# Fitting a nanobody to a DUF2007 protein

The starting design is a 120-residue nanobody that the modelling cannot place reliably on its target, a DUF2007 domain-containing protein from Cyanobacteriota.

The target sequence, possibly one domain of that protein: MSWITVRTTRARWEAELMQQMLASYDIPSRVIDIGLGVYCGQGSQAALQVRSSDQWTALLLLSPPED

The starting nanobody: QLQLQESGPGLVKPSETLSLTCTVSGGQESHAPVMHSWIRQPPGKGLEWIGHIWWNSMKHYNPSLKNRVTISVDTSKNQFSLKLSSVTAADTAVYYCARFENNAAQRESRGQGTLVTVSS

This is the structural model for those sequences.
Amino acid sequence: MSWITVRTTRARWEAELMQQMLASYDIPSRVIDIGLGVYCGQGSQAALQVRSSDQWTALLLLSPPED
Amino acid sequence: QLQLQESGPGLVKPSETLSLTCTVSGGQESHAPVMHSWIRQPPGKGLEWIGHIWWNSMKHYNPSLKNRVTISVDTSKNQFSLKLSSVTAADTAVYYCARFENNAAQRESRGQGTLVTVSS
Repeated sequence: MSWITVRTTRARWEAELMQQMLASYDIPSRVIDIGLGVYCGQGSQAALQVRSSDQWTALLLLSPPED
Repeated sequence: QLQLQESGPGLVKPSETLSLTCTVSGGQESHAPVMHSWIRQPPGKGLEWIGHIWWNSMKHYNPSLKNRVTISVDTSKNQFSLKLSSVTAADTAVYYCARFENNAAQRESRGQGTLVTVSS
């Protein structure tokens, strides 16, 4: 099983909050820094990743509902 | 930029209901999909997600808390609230509110946090 990105965020703390939401449903996840903002002193973008087998469950939990 | 401020009692007795309000101010109102969330951090522990509510009133709660949690939104006052019933000392924590927008210039904001102590 590979790691796949289910969400990108503009700040790491956002991805970490979503990681804790996934953890409450027993979904393993990781947060990876992906932006150049770390070098420039601006906030850094982050990627929240899950295993590919958890992709659809994670997307359901993180996506806004359909209107 | 939006500002979020938690308010509510700092001391709650065991078995009672913890009630907090988050007031959103200081920014332009957005009609984009919005998620309002509550998180907490017990002393010496990591963050714990409590729950969130979407702009269309869809809710998700932490399964370990779901029987005790209610999150609601009052759009006329730009407020959202948390009620956590039947509290114990384990519910002592710093409580934070947060707001996420996917399509607005102000995509994420978090309050400074408010300590709630559950004690006799």

All structures and binding outcomes here are computed, and none has been measured. Numbering runs sequentially along each chain, without an antibody scheme. Each design makes one mutation in the reference, the best nanobody so far, and is compared with it.

## 1. R to E at position 107

Q: R107 lies in the binder's CDR3, with no contacts assignable while the pose is uncertain. Is reversing its charge predicted to be affinity-enhancing, affinity-reducing or neutral?

A: Neutral, by prediction. E107 finds no lasting partner on the target, and the starting design remains the reference.

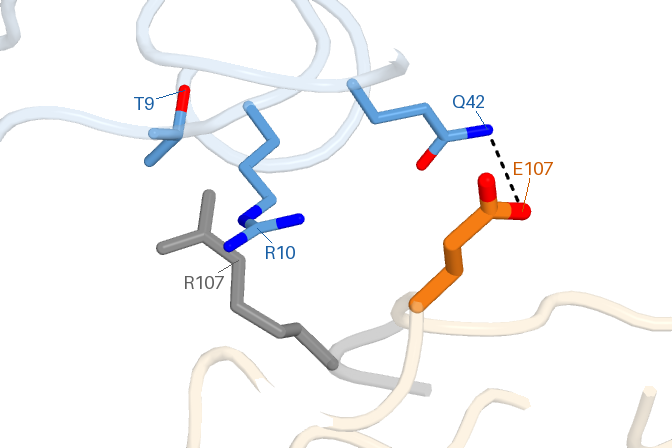
R to E at position 107, with the old side chain gray, the new one orange, and target T9, R10 and Q42 blue. In every panel, a dashed line is a polar contact in that particular model; the description keeps to bonds found in a majority of the models.

## 2. W to I at position 54

Q: The partners of W54, in CDR2, are likewise unknown. Could you say whether the smaller, branched isoleucine is a favourable change?

A: No, it is predicted to be unfavourable, and W54 stays. The nanobody still lacks a reliable placement, so contacts cannot explain the loss.

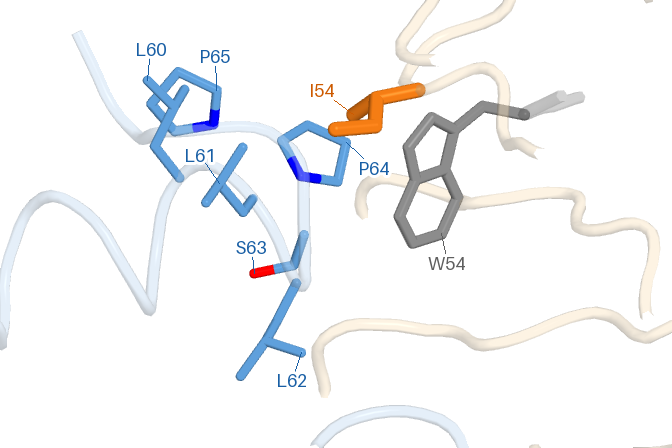
W to I at position 54, beside target L60 through P65.

## 3. N to K at position 56

Q: N56, also in CDR2, has no assignable contacts. In your view, is a positively charged lysine a gain or a loss?

A: Seemingly neither; the prediction is a wash. K56 does not engage the target consistently, and the mutation is set aside.

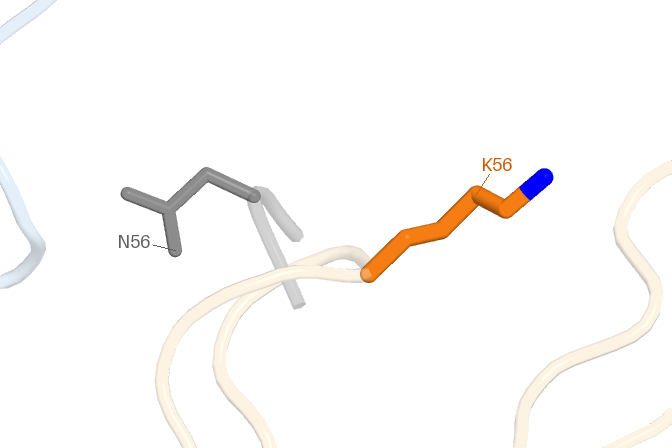
N to K at position 56, with the old binder overlaid on the new pose and no target residue near enough to draw.

## 4. E to S at position 108

Q: E108 is an acidic CDR3 residue, with no defined partners in the unsettled reference. What's the verdict on a small, uncharged serine?

A: Favourable: predicted binding improves, and this design becomes the reference. S108 rests against target E14 and hydrogen-bonds to it. A hydroxyl suits that carboxylate, whereas glutamate would probably repel or crowd it.

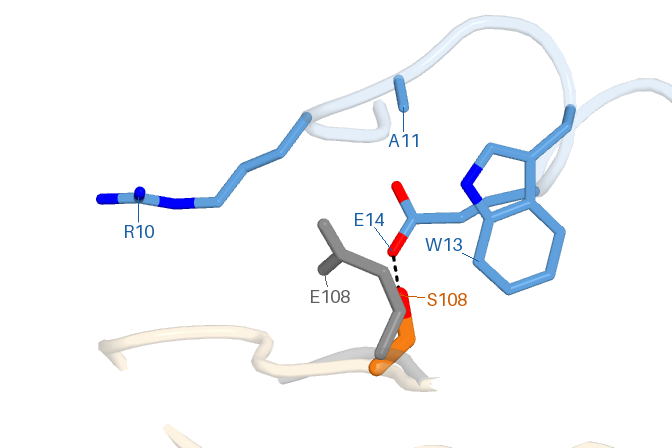
E to S at position 108, with target R10, A11, W13 and E14.

## 5. R to E at position 107, alongside S108

Q: In the new reference, binder R107 has no persistent target contact. How would you classify glutamate there now?

A: Neutral for predicted affinity, so R107 stays. E107 forms a salt bridge with target R10, but the attraction may only repay the cost of drawing both charges away from water.

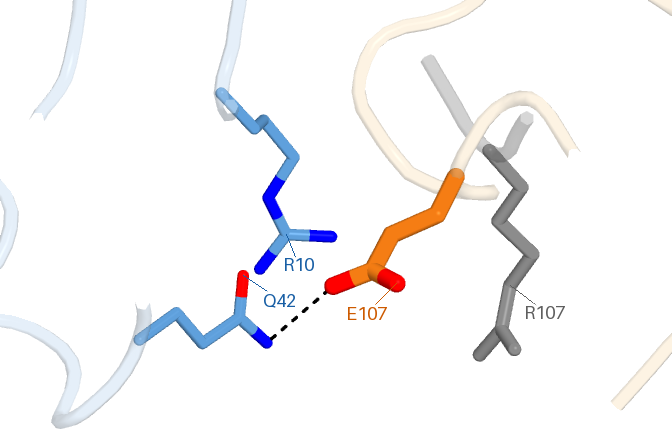
R to E at position 107, with target R10 and Q42.

## 6. H to M at position 60

Q: H60, in CDR2, only grazes target Y25. Could you say whether a flexible, nonpolar methionine is favourable?

A: Yes, it is predicted to be favourable, and M60 enters the reference. It lies against target M21, Y25 and L61, a hydrophobic patch that plausibly suits it better than histidine. Elsewhere, binder A98 gains contact with target W13, while binder N102 leaves target P64.

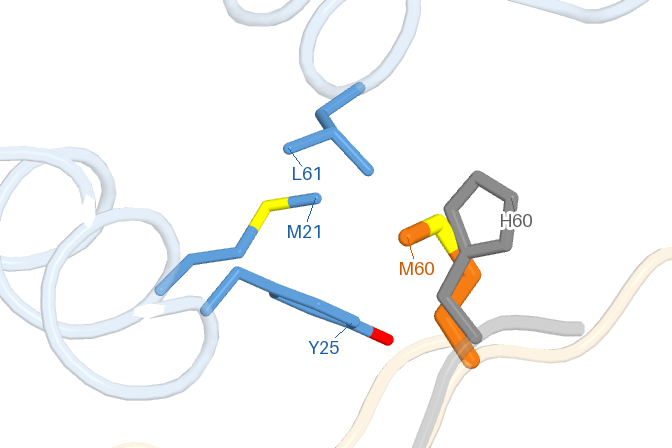
H to M at position 60, with target M21, Y25 and L61.

## 7. W to Y at position 54

Q: Binder W54 now lies along target L62, S63, P64 and P65. Would you call tyrosine, a smaller aromatic residue, a gain or a loss?

A: Seemingly a loss in modelled binding, so W54 stays. Y54 hydrogen-bonds to the backbone of target L61 but packs only against P64. The new bond apparently cannot replace tryptophan's broad coverage.

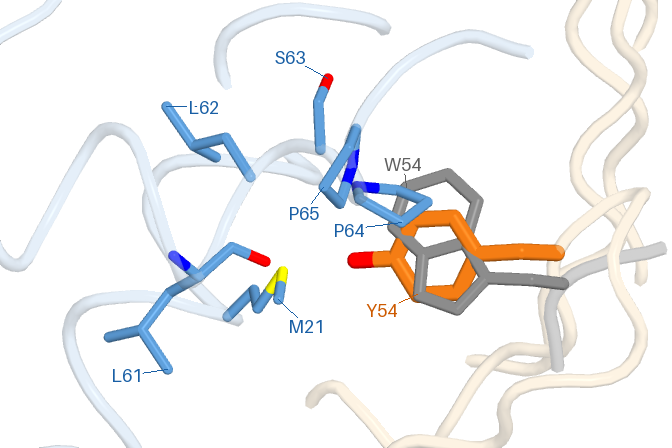
W to Y at position 54, with target M21 and L61 through P65.

## 8. W to M at position 54

Q: With binder W54 still covering target L62 through P65, what's the verdict on methionine?

A: Unfavourable, with much weaker predicted binding, and the mutation is dropped. M54 reaches target P64 and P65 but not L62 or S63. Prolines stack well against aromatic rings, and a flexible chain is probably a poor substitute.

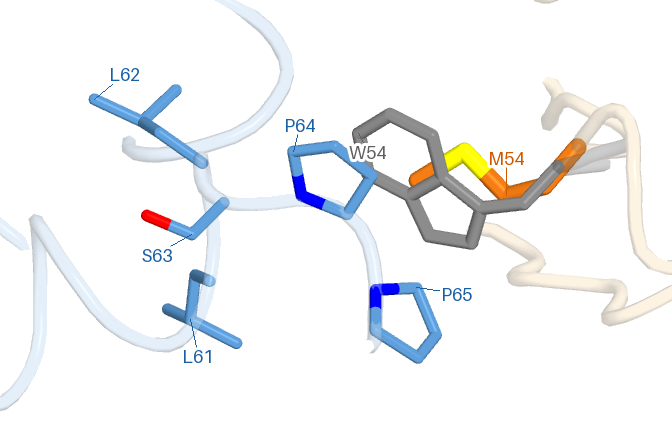
W to M at position 54, with target L61 through P65.

## 9. N to L at position 102

Q: N102, in CDR3, has no stable hold on the target. Would you classify leucine as affinity-enhancing, affinity-reducing or neutral?

A: Affinity-enhancing, as computed, and L102 is carried forward. It makes no lasting contact either. Binder M60 gains target P65, while binder H52 and M60 both lose target M21. The effect may be indirect, perhaps through loop shape, but the contacts do not settle it.

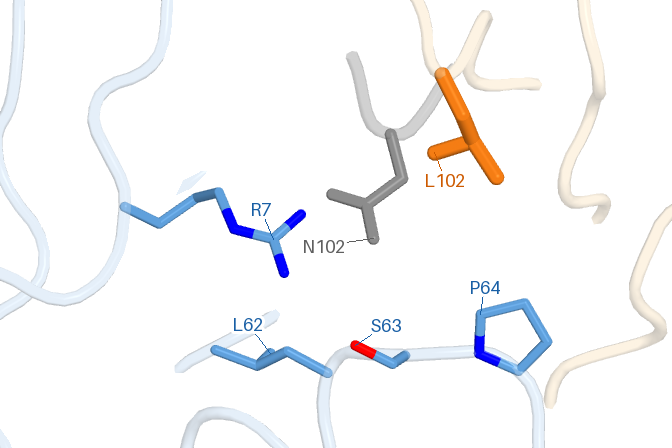
N to L at position 102, with target R7, L62, S63 and P64.

## 10. A to V at position 98

Q: A98, at the base of CDR3, sits against target W13. May I ask whether the bulkier valine is favourable?

A: No, the prediction is unfavourable, and A98 stays. V98 touches target W13 and L17, and binder M60 regains target M21. More contact need not mean a better fit: valine's branch may crowd its surroundings.

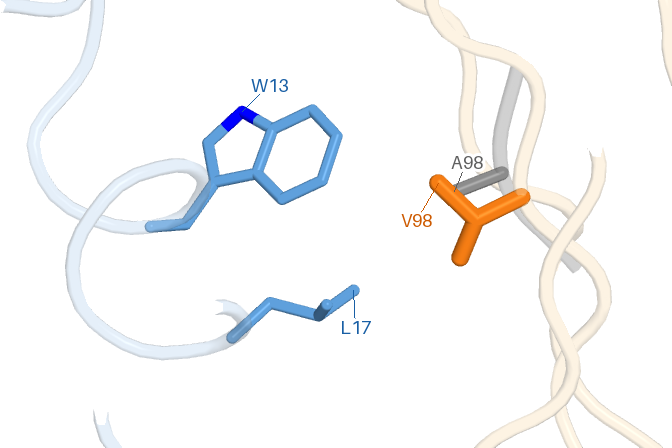
A to V at position 98, with target W13 and L17.

## 11. S to R at position 109

Q: S109, in CDR3, just brushes target W13. Is a long, charged arginine a gain or a loss?

A: Seemingly a large loss in predicted binding, leaving the reference unchanged. R109 makes equally faint contact with target W13, so the contacts do not explain the drop.

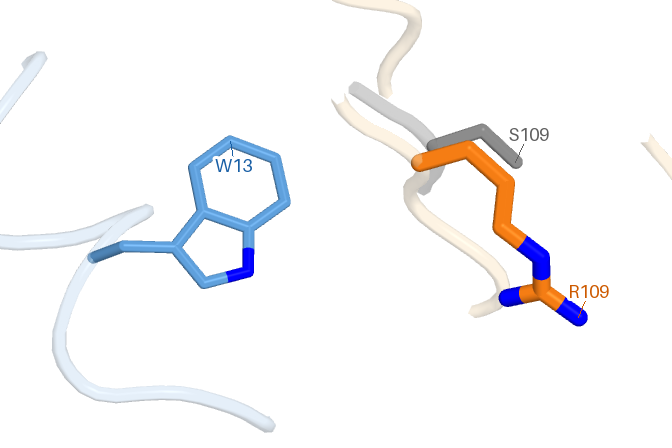
S to R at position 109, with target W13.

## 12. S to M at position 109

Q: Starting again from binder S109 at the edge of target W13, what's the verdict on uncharged methionine?

A: Unfavourable, with weaker computed binding, so serine stays. M109 only skims target W13, and binder M60 loses target P65. That distant change could reflect a small shift in the pose.

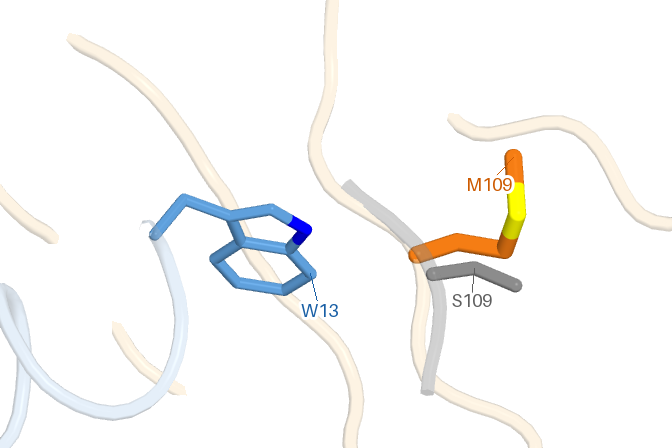
S to M at position 109, with target W13.

## 13. A to Q at position 105

Q: A105, in CDR3, hydrogen-bonds through its backbone to target R10. How would you classify the longer, polar glutamine?

A: Neutral for predicted affinity, and A105 is retained. Q105 keeps the same bond, which probably explains the tolerance, since the interaction does not use the binder's side chain.

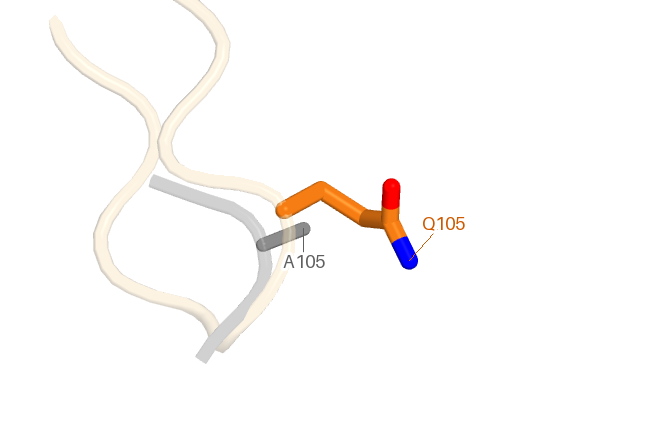
A to Q at position 105, with no target residue near enough to draw.

## 14. S to P at position 109

Q: Binder S109 has only its glancing contact with target W13. Could you say whether proline is favourable?

A: No, it is predicted to be strongly unfavourable and is discarded. P109 still hardly meets target W13. Binder H52 gains target M21, binder S108 adds a backbone hydrogen bond to target E14, and binder M60 loses target P65. Proline restricts the backbone and lacks an amide hydrogen, so it may alter how CDR3 sits.

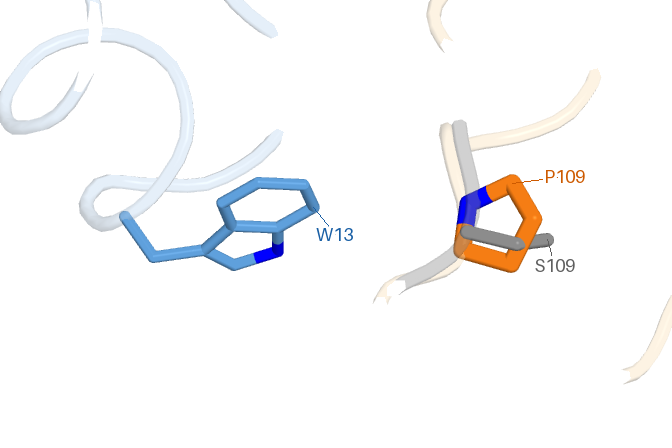
S to P at position 109, with target W13.

## 15. M to R at position 60

Q: Binder M60 now rests against target Y25, L61 and P65. In your view, is arginine a gain or a loss?

A: Seemingly a gain in predicted binding, and R60 joins the reference. It hydrogen-bonds to the backbone of target L60, L61 and S63 while keeping contact with L61 and P65, although binder W54 loses target L62. A target helix ends here, and its free carbonyls probably suit arginine's positive, hydrogen-donating tip.

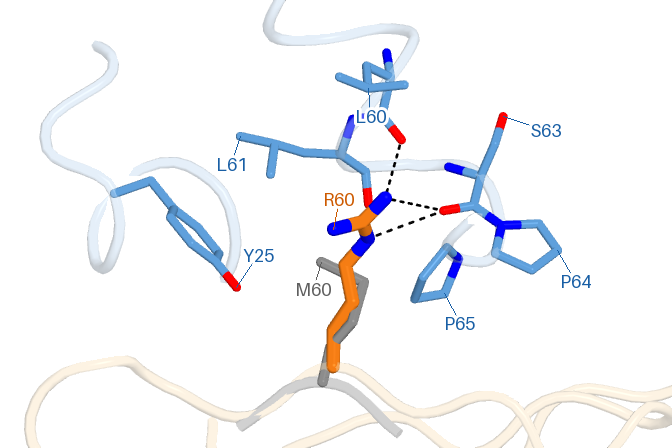
M to R at position 60, with target Y25, L60, L61 and S63 through P65.

## 16. S to R at position 108

Q: Binder S108 nestles against target W13 and E14 and hydrogen-bonds to E14. What's the verdict on arginine beside that acidic residue?

A: Unfavourable, with far weaker predicted binding, so S108 stays. R108 touches target E14 but loses the hydrogen bond and the W13 contact. Binder A105 trades its bond to target R10 for simple packing, and binder W55 gains target P64. Despite its complementary charge, arginine seems too long for this spot.

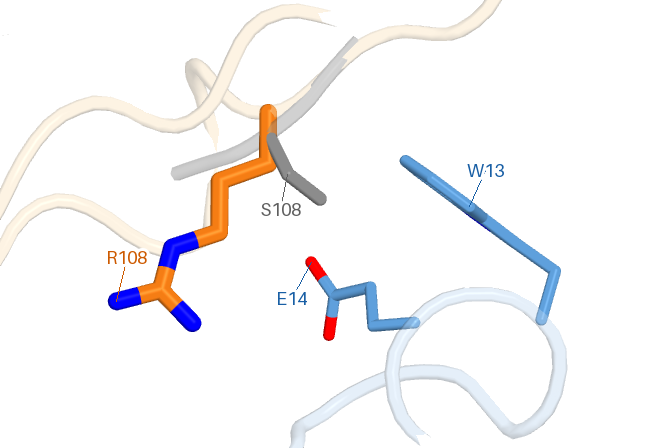
S to R at position 108, with target W13 and E14.

## 17. S to G at position 37

Q: S37, in CDR1, lightly touches target L17. Is glycine affinity-enhancing, affinity-reducing or neutral?

A: Sharply affinity-reducing in the prediction, and S37 is kept. G37 has no consistent target contact. So faint a lost contact hardly explains the drop; glycine may instead loosen the binder's local structure.

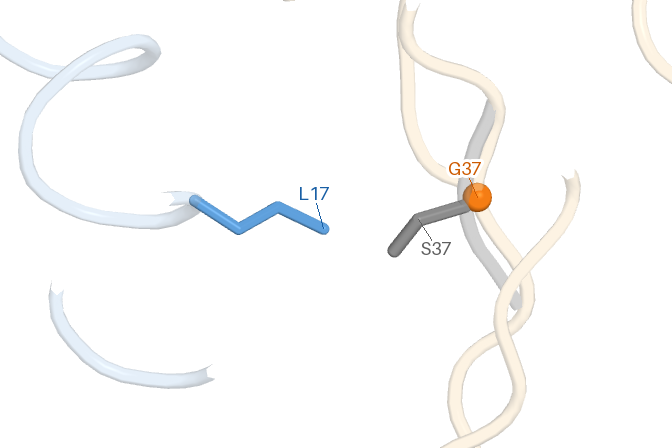
S to G at position 37, with target L17.

## 18. K to S at position 59

Q: K59, in CDR2, makes marginal contact with target P65. Could you say whether a short, uncharged serine is favourable?

A: It is predicted to be neither favourable nor harmful, so K59 remains. S59 also just reaches target P65, and binder H52 gains target M21. Lysine's length and charge apparently contribute little here.

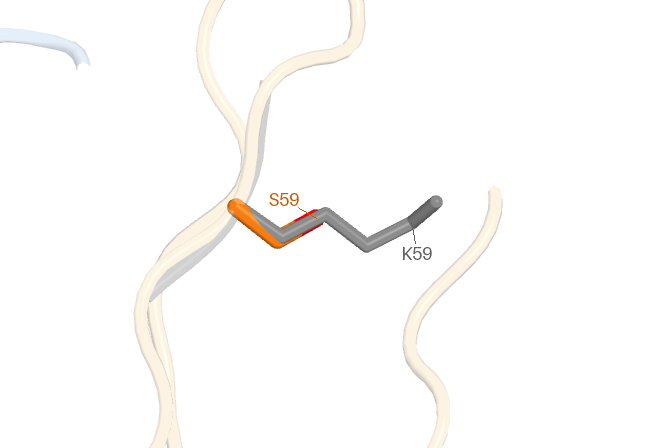
K to S at position 59, with no target residue near enough to draw.

## 19. S to F at position 109

Q: Binder S109 still sits at the fringe of target W13. Would you call a large, aromatic phenylalanine a gain or a loss?

A: Seemingly neither; computed binding is about the same, and serine stays. F109 also only grazes target W13. Size alone therefore cannot explain the losses with arginine, methionine and proline.

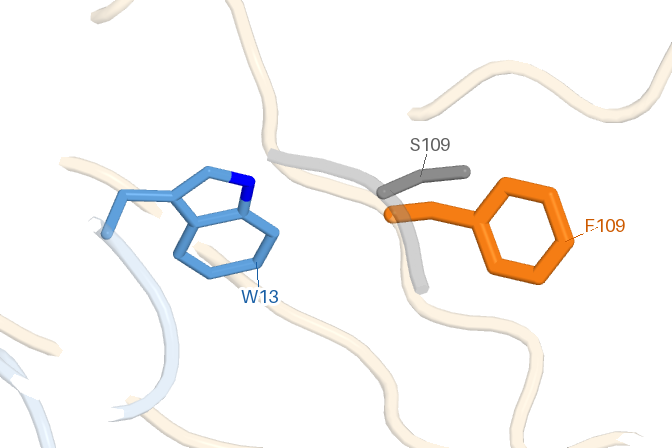
S to F at position 109, with target W13.

## The resulting nanobody

The best design overall: QLQLQESGPGLVKPSETLSLTCTVSGGQESHAPVMHSWIRQPPGKGLEWIGHIWWNSMKRYNPSLKNRVTISVDTSKNQFSLKLSSVTAADTAVYYCARFELNAAQRSSRGQGTLVTVSS

It carries E to S at position 108, N to L at position 102, and H to R at position 60, reached by way of methionine. Its predicted binding is far better than that of the start, and its interface is modelled with confidence.

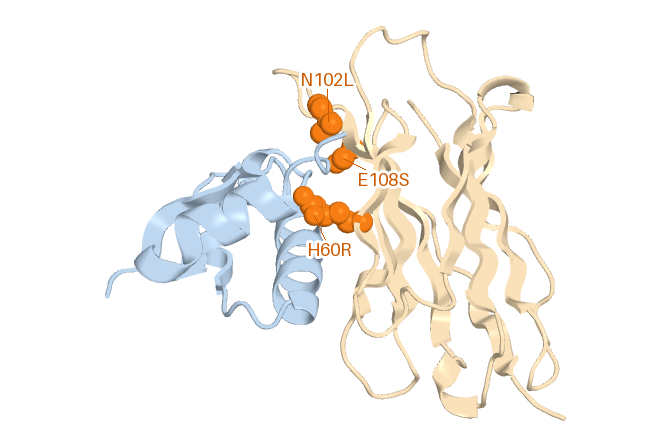
The whole final complex, with the target pale blue, the binder pale orange, and side chains that differ from the start as orange spheres.

## What this target wants from a binder

Around target W13, E14 and L17, the predictions favour close packing. Binder F100 touches all three, with binder I39 against L17 and binder A98 and R110 against W13. Position 108 does best with a small hydrogen-bonding serine, and position 98 prefers alanine to valine. Nearby, the backbone of binder A105 bonds to target R10, and binder Q106 bonds to the backbone of target T8.

Further along, binder W49 covers target Q20, M21 and Y25, while binder Y61, N62 and P63 meet the patch at target S24 and Y25. These contacts are untested by mutation.

Along target L60 through P65, the predictions favour tryptophan's broad ring at binder position 54 and arginine's backbone-directed hydrogen bonds at position 60, with binder M58 also against target P65. Leucine is favoured at binder position 102, though it has no steady partner.

The predictions argue against shrinking binder W54, placing long charged residues at 108, or using glycine at 37 or arginine, methionine or proline at 109. The substitutions tried at 56, 59, 105 and 107 change little. A faint contact does not make a position safe to mutate, and an added bond does not ensure better predicted binding.